Interviewer: The target is a carrier domain-containing protein from a Bacteroidota bacterium.

Target sequence: MDKREIREFVVGLLKEKLLLFDISGDELNDKFDLVKSGLLDSMAFIDLIAETEEKYEIEIDFEKLADSPGFSTMGGLISFIINA

Starting antibody Fv, numbered sequentially along each chain: VH: EVQLVESGGGLVQPGGSLRLSCSASGFALSEAAMHWVRQVPGKGLVWISFTFRQGNKKAYADSVRGRFIISRDNAKNTLYLEMNNLRGEDTAVYYCARQQSPGPDWGQGTLVTVSS VL: DIQLTQSPDSLAVSLGERATINCKSSQSLFAELKNKNSLNWYQQRPGQPPRLLIHWASTRASGVPDRFSGSGFGTDFTLTITSLQAEDVAIYYCQQSLLVRLTFGQGTKLEIK

Predicted starting complex, target first:
Amino acid sequence: MDKREIREFVVGLLKEKLLLFDISGDELNDKFDLVKSGLLDSMAFIDLIAETEEKYEIEIDFEKLADSPGFSTMGGLISFIINA
Amino acid sequence: EVQLVESGGGLVQPGGSLRLSCSASGFALSEAAMHWVRQVPGKGLVWISFTFRQGNKKAYADSVRGRFIISRDNAKNTLYLEMNNLRGEDTAVYYCARQQSPGPDWGQGTLVTVSS
Amino acid sequence: DIQLTQSPDSLAVSLGERATINCKSSQSLFAELKNKNSLNWYQQRPGQPPRLLIHWASTRASGVPDRFSGSGFGTDFTLTITSLQAEDVAIYYCQQSLLVRLTFGQGTKLEIK
Repeated sequence: MDKREIREFVVGLLKEKLLLFDISGDELNDKFDLVKSGLLDSMAFIDLIAETEEKYEIEIDFEKLADSPGFSTMGGLISFIINA
Repeated sequence: EVQLVESGGGLVQPGGSLRLSCSASGFALSEAAMHWVRQVPGKGLVWISFTFRQGNKKAYADSVRGRFIISRDNAKNTLYLEMNNLRGEDTAVYYCARQQSPGPDWGQGTLVTVSS
Repeated sequence: DIQLTQSPDSLAVSLGERATINCKSSQSLFAELKNKNSLNWYQQRPGQPPRLLIHWASTRASGVPDRFSGSGFGTDFTLTITSLQAEDVAIYYCQQSLLVRLTFGQGTKLEIK
């Protein structure tokens, strides 16, 4: 899996919310926290995980993800998708 | 009208097992994220477990991990908590709660007493 | 993990007077994009499940009397009850709504003096 392709897919899923807050996809760097910023609530974040699992036909260990530093950052999410 | 009704509480010996049920009405369990929260008599509310809509995404508090199992049967609109290797510190009222904005919907609670 | 610490653990207040309960979070609960703090307050009367009083730190839930108010920012939050009534005898909890876990403060017991 290609990190750029994964990032583009995730940004695509967030497009409506990014437009709502006037944020470009380029601002979602690896340190951007999707939950703590307020972009997504925790349930919407879990929905995002489920959509990425379906897209890439993988299973992300949610408890392992939730125990990881920066788990709700763009970089953290992408790392879990790549290493699944 | 949303209702959550817990059942299956009771007196159990240390080391024993018990299964709690939470019967949901007024909404489809398949569309909801659900929690178990407990309250030791005279003490505060402590979150213990969570399951997402599909049931395959679960989380547990450290105090119950490996001993408690959250599960759901969406066809029966029922949430479960299987409790194993029970100890005295597990004595509490157990609430199920539906994740909801602005705050969760709560059941009435069911008492579990772990005593010799 | 987010930790919530309430103060005081208990207080006794005369009918008609003001009660003030504080909650401190180990991490900021401010969601910058929403310009809101992800903190709730609950009331639990004896023998009853918790009832939502305040969400987003300062917004009263439906059916909650205006004598209940919430305030605060970031890590420091306050619940204020004015004109205290007998039915306000309860335990009050703060709860963070930023993360998926339902993290609660230890609770504050309010009694009539």

Designer: Every structure and binding change here is a computed prediction, not an observation.

Interviewer: Heavy-chain F52Y with light-chain R101K would impair recognition of the target. True?

Designer: Not true; predicted recognition improves, and this becomes the working design. In CDR-H2, Phe52 packs against target Met43, Ile46 and Asp47. Tyrosine keeps Ile46, loses Met43 and hydrogen-bonds to Asp47, plausibly a better match for a carboxylate. In CDR-L3, Arg101 grazes target Asp67, while lysine has no steady contact here. Heavy-chain Asp62 also comes near Asp67, a like charge. Neither mutation can take sole credit.

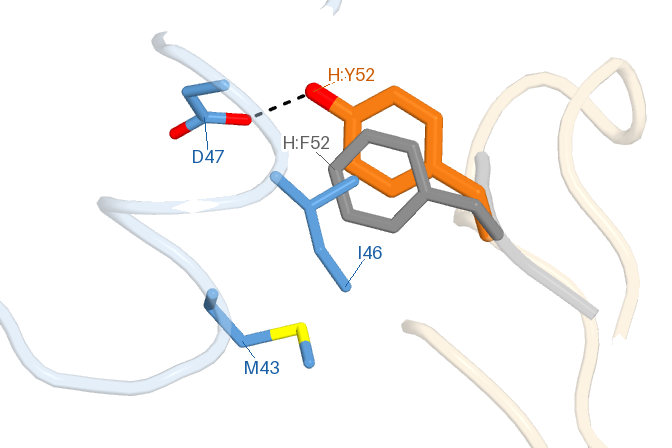
Heavy-chain F52Y beside target Met43, Ile46 and Asp47, with the old side chain gray, the new one orange and target residues blue. Throughout, dashed lines are the polar contacts of just the one model drawn; only those that persist from model to model count as bonds in the text.

Interviewer: Is the variant with heavy-chain K57I and light-chain L99I going to bind worse?

Designer: Yes, it is predicted to, so the working design stays. Lys57 in CDR-H2 lies against target Ala50 and Phe62 and forms a salt bridge with Glu53. Isoleucine adds packing on Ile46 but cannot pair with the acid. In CDR-L3, Leu99 rests on target Phe71, which isoleucine only brushes. Heavy-chain Arg65 also loses a salt bridge to target Asp67. Any of these losses could matter.

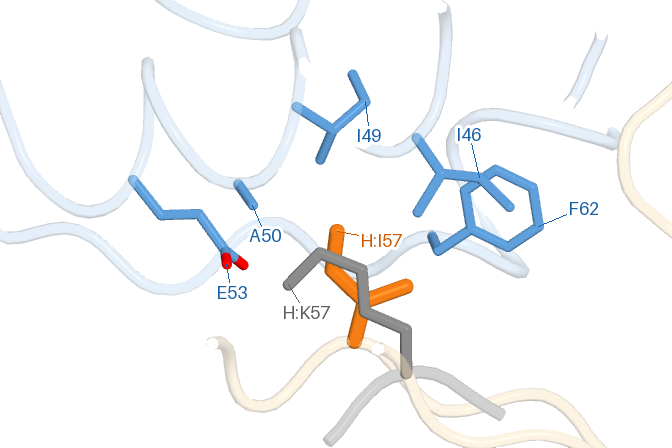
Heavy-chain K57I with target Ile46, Ala50, Glu53 and Phe62.

Interviewer: What do light-chain A31L and K34Q do to binding?

Designer: They strengthen predicted binding, and both join the working design. In CDR-L1, Ala31 hardly reaches the target's loop, whereas leucine packs against its Lys36 and Gly38. Gln34 keeps lysine's hydrogen bond to the Gly38 backbone and also packs there. Heavy-chain Asp62 and light-chain Asp1 no longer sit near target Asp67. A closer fit and less repulsion may both help.

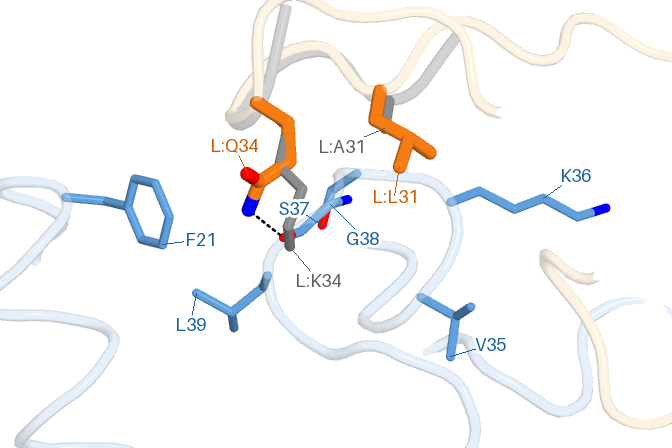
Light-chain A31L and K34Q along target Lys36, Ser37 and Gly38.

Interviewer: Heavy-chain R53K with light-chain L99D would impair recognition. True?

Designer: True in the prediction, so neither is kept. Lys53 in CDR-H2 preserves arginine's salt bridge to target Asp47. Asp99 gives up leucine's contact with target Phe71 and just grazes Ser42. I suspect the aspartate, a poor partner for an aromatic ring, but it isn't tested alone.

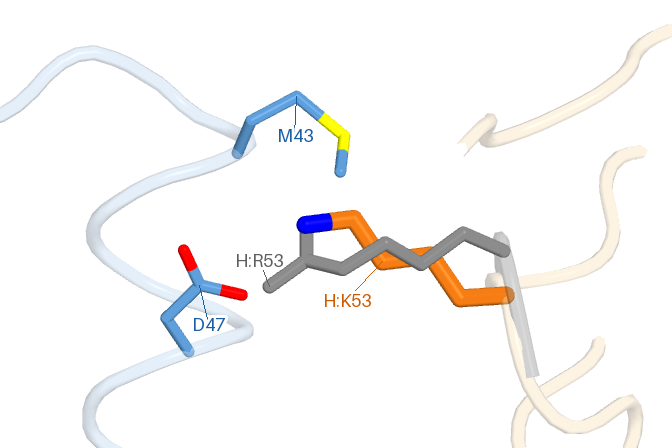
Heavy-chain R53K near target Met43 and Asp47.

Interviewer: Will heavy-chain K57N with light-chain L31H bind worse?

Designer: Yes, far worse by prediction, and both are dropped. Asn57 trades the salt bridge with target Glu53 for a hydrogen bond, keeping Phe62 but losing Ile46 and Ala50. His31 retains leucine's packing and adds hydrogen bonds to the backbone of target Val35 and Lys36. Losing lysine's reach and charge is a plausible cause, though histidine may contribute.

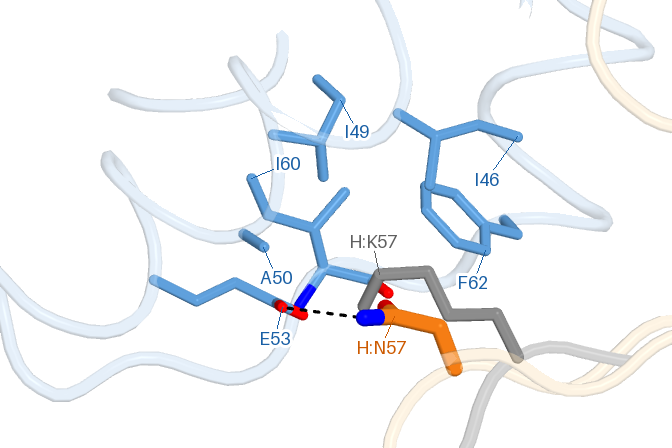
Heavy-chain K57N with target Ile46, Ala50, Glu53 and Phe62.

Interviewer: What does heavy-chain S101Y do?

Designer: Nothing notable; predicted binding holds steady, and serine stays. Neither residue makes lasting contact with the target from this CDR-H3 position. Heavy-chain Tyr52 picks up target Ala50, without evident benefit.

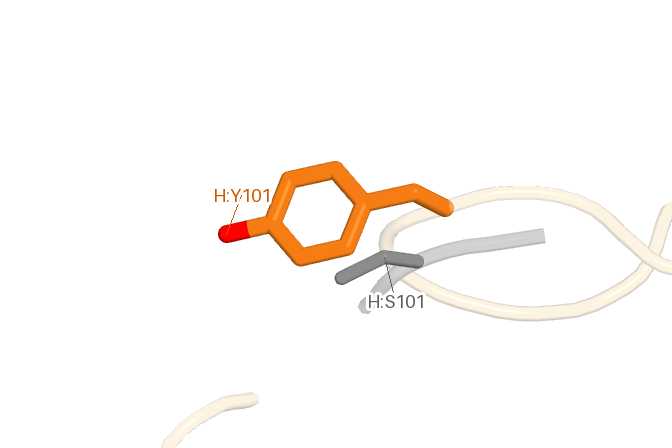
Heavy-chain S101Y, with no target residue close enough to draw.

Interviewer: Light-chain L33F with L99I would impair recognition. True?

Designer: True, the model expects weaker recognition, so both leucines stay. Leu33 in CDR-L1 nestles among target Phe21, Ile23, Ser37, Gly38 and Leu39, with a backbone-to-backbone hydrogen bond to Ser37. Phenylalanine keeps all that and adds target Phe32. Ile99 holds target Phe71 and adds Ser42. The contacts don't explain the decline.

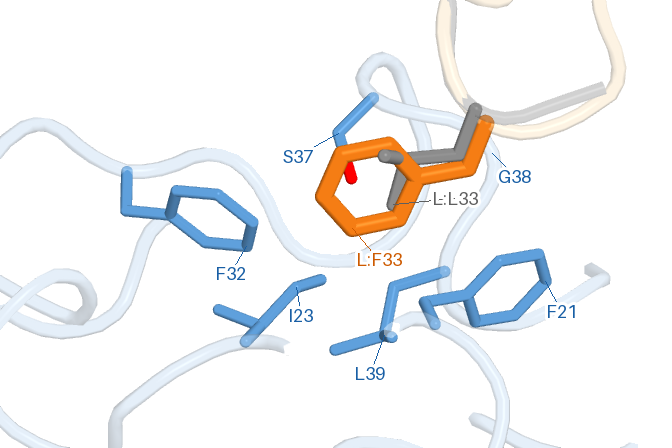
Light-chain L33F among target Phe21, Ile23, Phe32 and Leu39.

Interviewer: Does light-chain L33R with S97G bind worse?

Designer: Yes, predicted binding is far worse, and the pair is discarded. Arg33 keeps the backbone bond and gains a salt bridge to target Glu27, but loses Leu39. Position 97 in CDR-L3 skims target Ser42 either way. Putting a charge among hydrophobic side chains probably costs more than the bridge returns, although glycine could also loosen its loop.

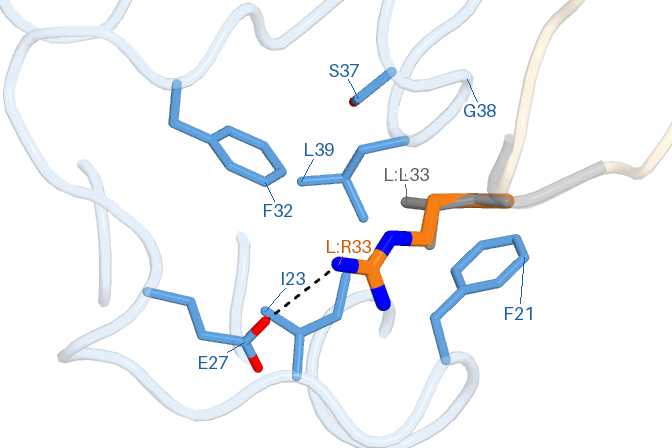
Light-chain L33R with target Phe21, Ile23, Glu27 and Leu39.

Interviewer: What do light-chain L33I and S97K do?

Designer: Predicted binding hardly moves, so the working design stands. Ile33 reproduces leucine's contacts, suggesting that a similar aliphatic side chain fits. Lys97, like serine, only skims target Ser42. Light-chain Leu99 gains contacts with target Ser42, Phe45 and Ile46, while light-chain Gln27 loses its hydrogen bond to target Lys36.

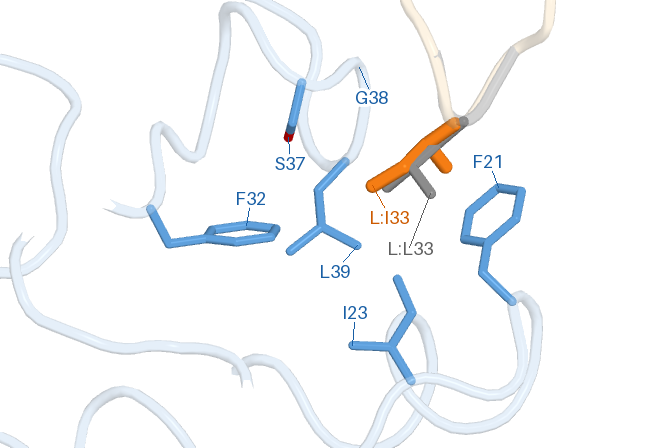
Light-chain L33I among target Phe21, Ile23, Ser37 and Leu39.

Interviewer: Light-chain F30S would impair recognition. True?

Designer: True, predicted recognition suffers, and phenylalanine stays. Both residues make only glancing contact with target Lys36, so the interface offers no explanation. The ring may support the shape of CDR-L1, but that is an inference.

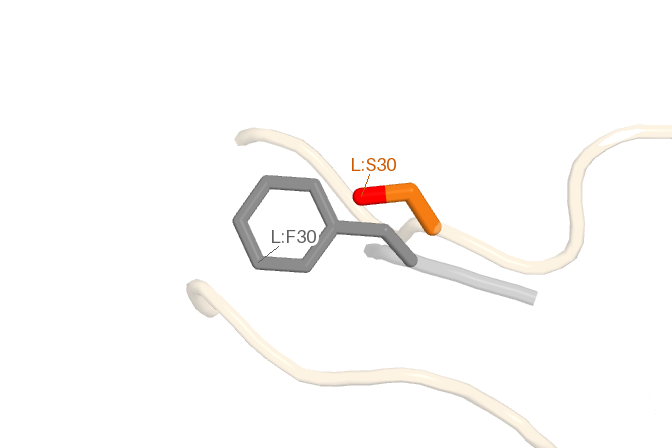
Light-chain F30S, with no target residue near enough to show.

Interviewer: Is light-chain V100F going to bind worse?

Designer: No, it is predicted to bind better, and it enters the working design. Val100 in CDR-L3 touches Ile46 and Phe62 on the target's helices. Phenylalanine keeps both and reaches Ala66, while heavy-chain Lys57 gains contact with target Ile49. The larger ring probably fills this hydrophobic patch more completely.

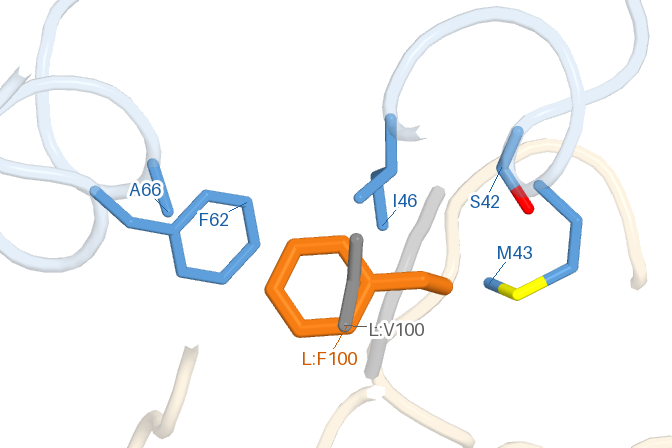
Light-chain V100F against target Ile46, Phe62 and Ala66.

Interviewer: What does heavy-chain Q99N do?

Designer: Binding is expected to stay level, so glutamine remains. Both amides rest against target Met43 from CDR-H3, which suggests the contact tolerates a shorter side chain.

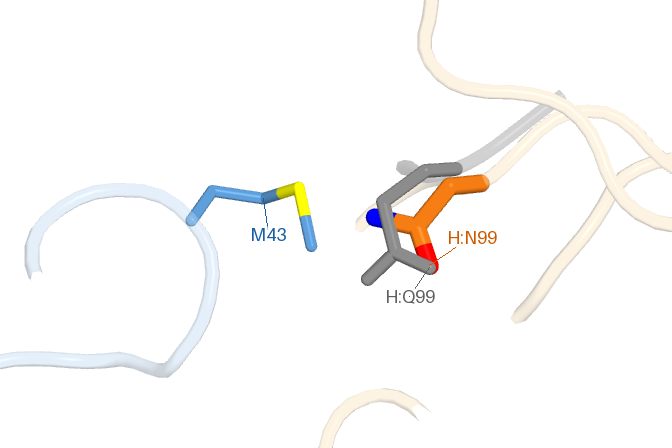
Heavy-chain Q99N beside target Met43.

Interviewer: On this working design, heavy-chain S101Y would impair recognition. True?

Designer: Not true; predicted recognition stays steady, and serine is retained. Tyrosine again finds no stable partner on the target, so its bulk seems to add nothing.

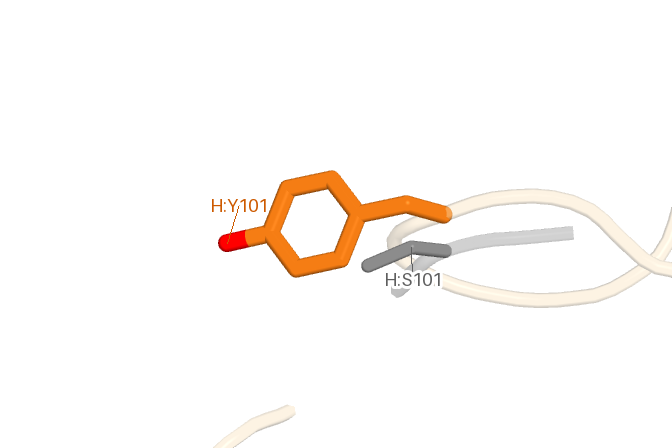
Heavy-chain S101Y, with no target residue within drawing range.

Interviewer: Will heavy-chain R53K with S101Y bind worse?

Designer: No, about equally in the model, and neither is adopted. Lys53 maintains the bridge to target Asp47, and Tyr101 still lacks steady contact, though light-chain Phe100 slips off target Ile46. Lysine's apparent tolerance here points toward light-chain L99D in the earlier decline, albeit on a different background.

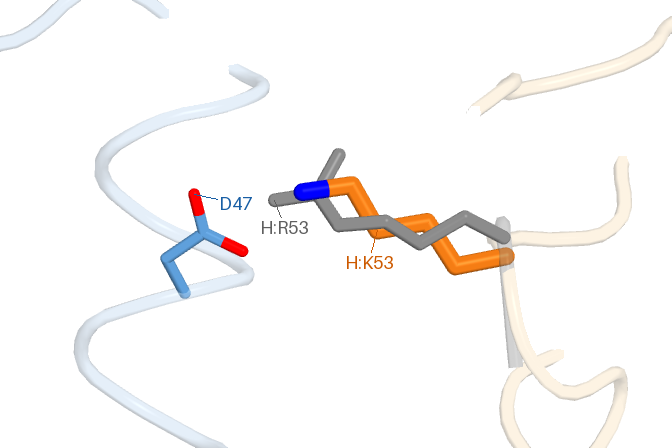
Heavy-chain R53K beside target Asp47.

Interviewer: What do heavy-chain Y52K and light-chain F100I do?

Designer: They greatly weaken predicted binding, so both rings stay. Lys52 replaces tyrosine's hydrogen bond to target Asp47 with a salt bridge, keeps Ile46 and adds Met43. Ile100 holds target Ile46 and Phe62 but loses Ala66, and heavy-chain Lys57 loses target Ile49. The new bridge may be poor compensation for two aromatic surfaces, but I can't divide the loss between the mutations.

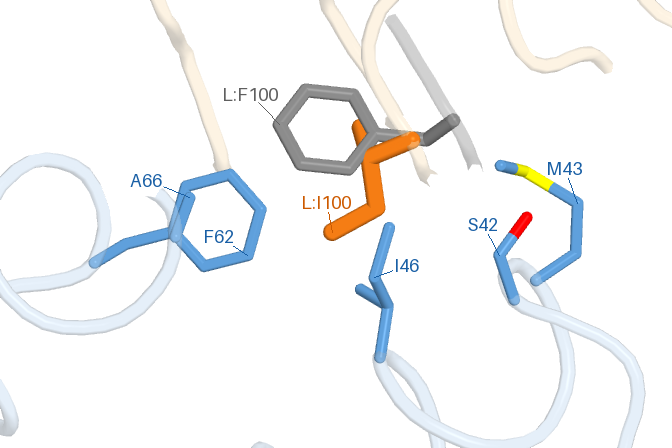
Light-chain F100I with target Ile46, Phe62 and Ala66.

Interviewer: Heavy-chain R53K with light-chain E32I would impair recognition. True?

Designer: Not true; computed recognition is about the same, and the working design is unchanged. Lys53 again pairs with target Asp47. In CDR-L1, Ile32 keeps glutamate's backbone hydrogen bond to target Ser37 and adds packing there. Heavy-chain Tyr52 gains a hydrogen bond to the target's Met43 backbone, while heavy-chain Lys57 and light-chain Phe100 lose target Ile49 and Ile46, respectively. These shifts may cancel.

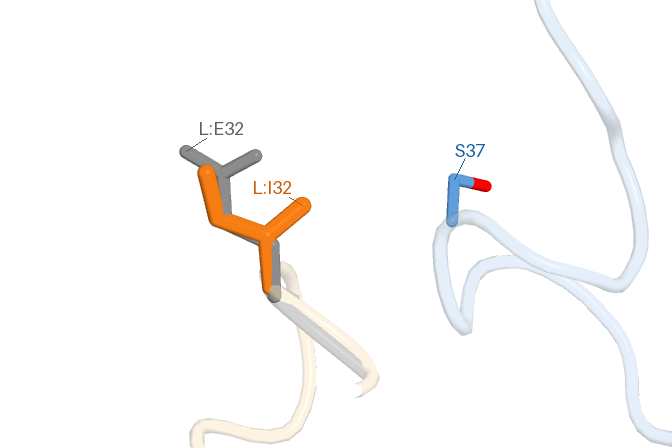
Light-chain E32I next to target Ser37.

Interviewer: Does heavy-chain A33G with light-chain E32I bind worse?

Designer: No, the prediction is about equal, and neither is carried forward. Ala33 in CDR-H1 scarcely meets target Met43, and the same goes for glycine, so the methyl seems dispensable. Ile32 again adds packing on target Ser37 alongside the backbone bond.

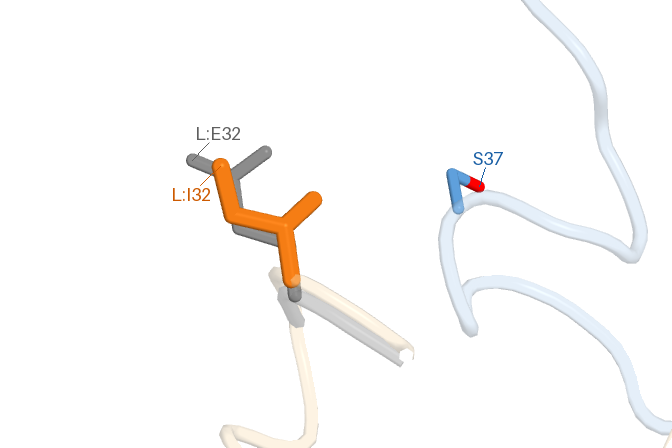
Light-chain E32I alongside target Ser37.

Interviewer: What does light-chain E32I do alone?

Designer: Nothing notable for predicted binding, so glutamate stays. The extra packing on target Ser37 brings no clear gain. The hydrogen bond runs between backbones, which probably explains why either side chain serves.

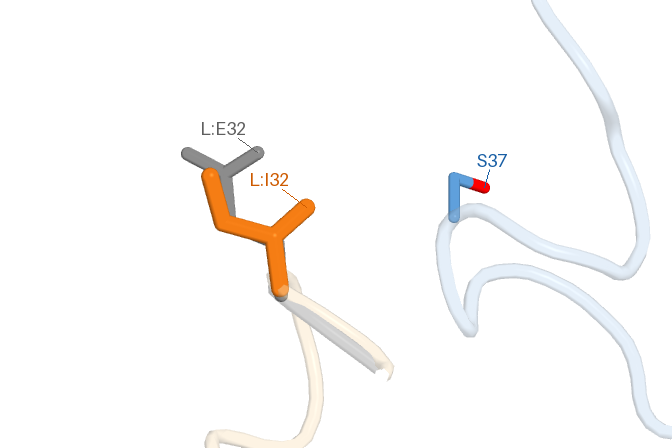
Light-chain E32I with target Ser37.

Interviewer: Which design comes out best?

Designer: The one with heavy-chain F52Y and light-chain A31L, K34Q, V100F and R101K. It is predicted to bind far better than the start, with a confidently modelled interface in which light-chain Lys101 now forms a salt bridge to target Asp67.

Final sequences: VH: EVQLVESGGGLVQPGGSLRLSCSASGFALSEAAMHWVRQVPGKGLVWISFTYRQGNKKAYADSVRGRFIISRDNAKNTLYLEMNNLRGEDTAVYYCARQQSPGPDWGQGTLVTVSS VL: DIQLTQSPDSLAVSLGERATINCKSSQSLFLELQNKNSLNWYQQRPGQPPRLLIHWASTRASGVPDRFSGSGFGTDFTLTITSLQAEDVAIYYCQQSLLFKLTFGQGTKLEIK

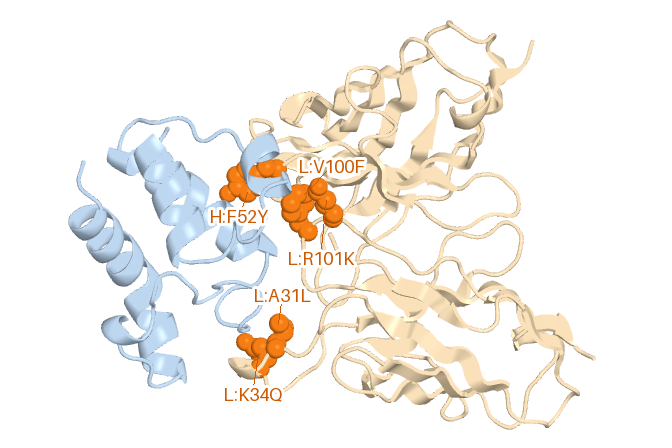
The final complex, with the target pale blue, the binder pale orange and side chains that differ from the start as orange spheres.

Interviewer: What does this target want from a binder?

Designer: The predictions favor covering two hydrophobic areas. On the target's helices, Met43, Ile46, Phe62 and Ala66 are met by aromatics: heavy-chain Phe50 and Tyr52, and light-chain Phe100. Among its loops, Phe21, Ile23 and Leu39 suit leucine or isoleucine at light-chain 33. Light-chain Leu31 and Gln34 fit against the stretch from target Lys36 to Gly38, held by backbone hydrogen bonds.

They also favor positive partners for the target's acids: arginine or lysine at heavy-chain 53 for Asp47, heavy-chain Lys57 for Glu53, and heavy-chain Arg65 and light-chain Lys101 around Glu63 and Asp67.

Avoid serine at light-chain 30. Be wary of replacing heavy-chain Lys57 or light-chain Leu99, putting arginine or phenylalanine at light-chain 33, or giving up the rings at heavy-chain 52 and light-chain 100, though all of those warnings rest on paired mutations. The changes tried at heavy-chain 33, 99 and 101 and light-chain 32 offer little predicted gain.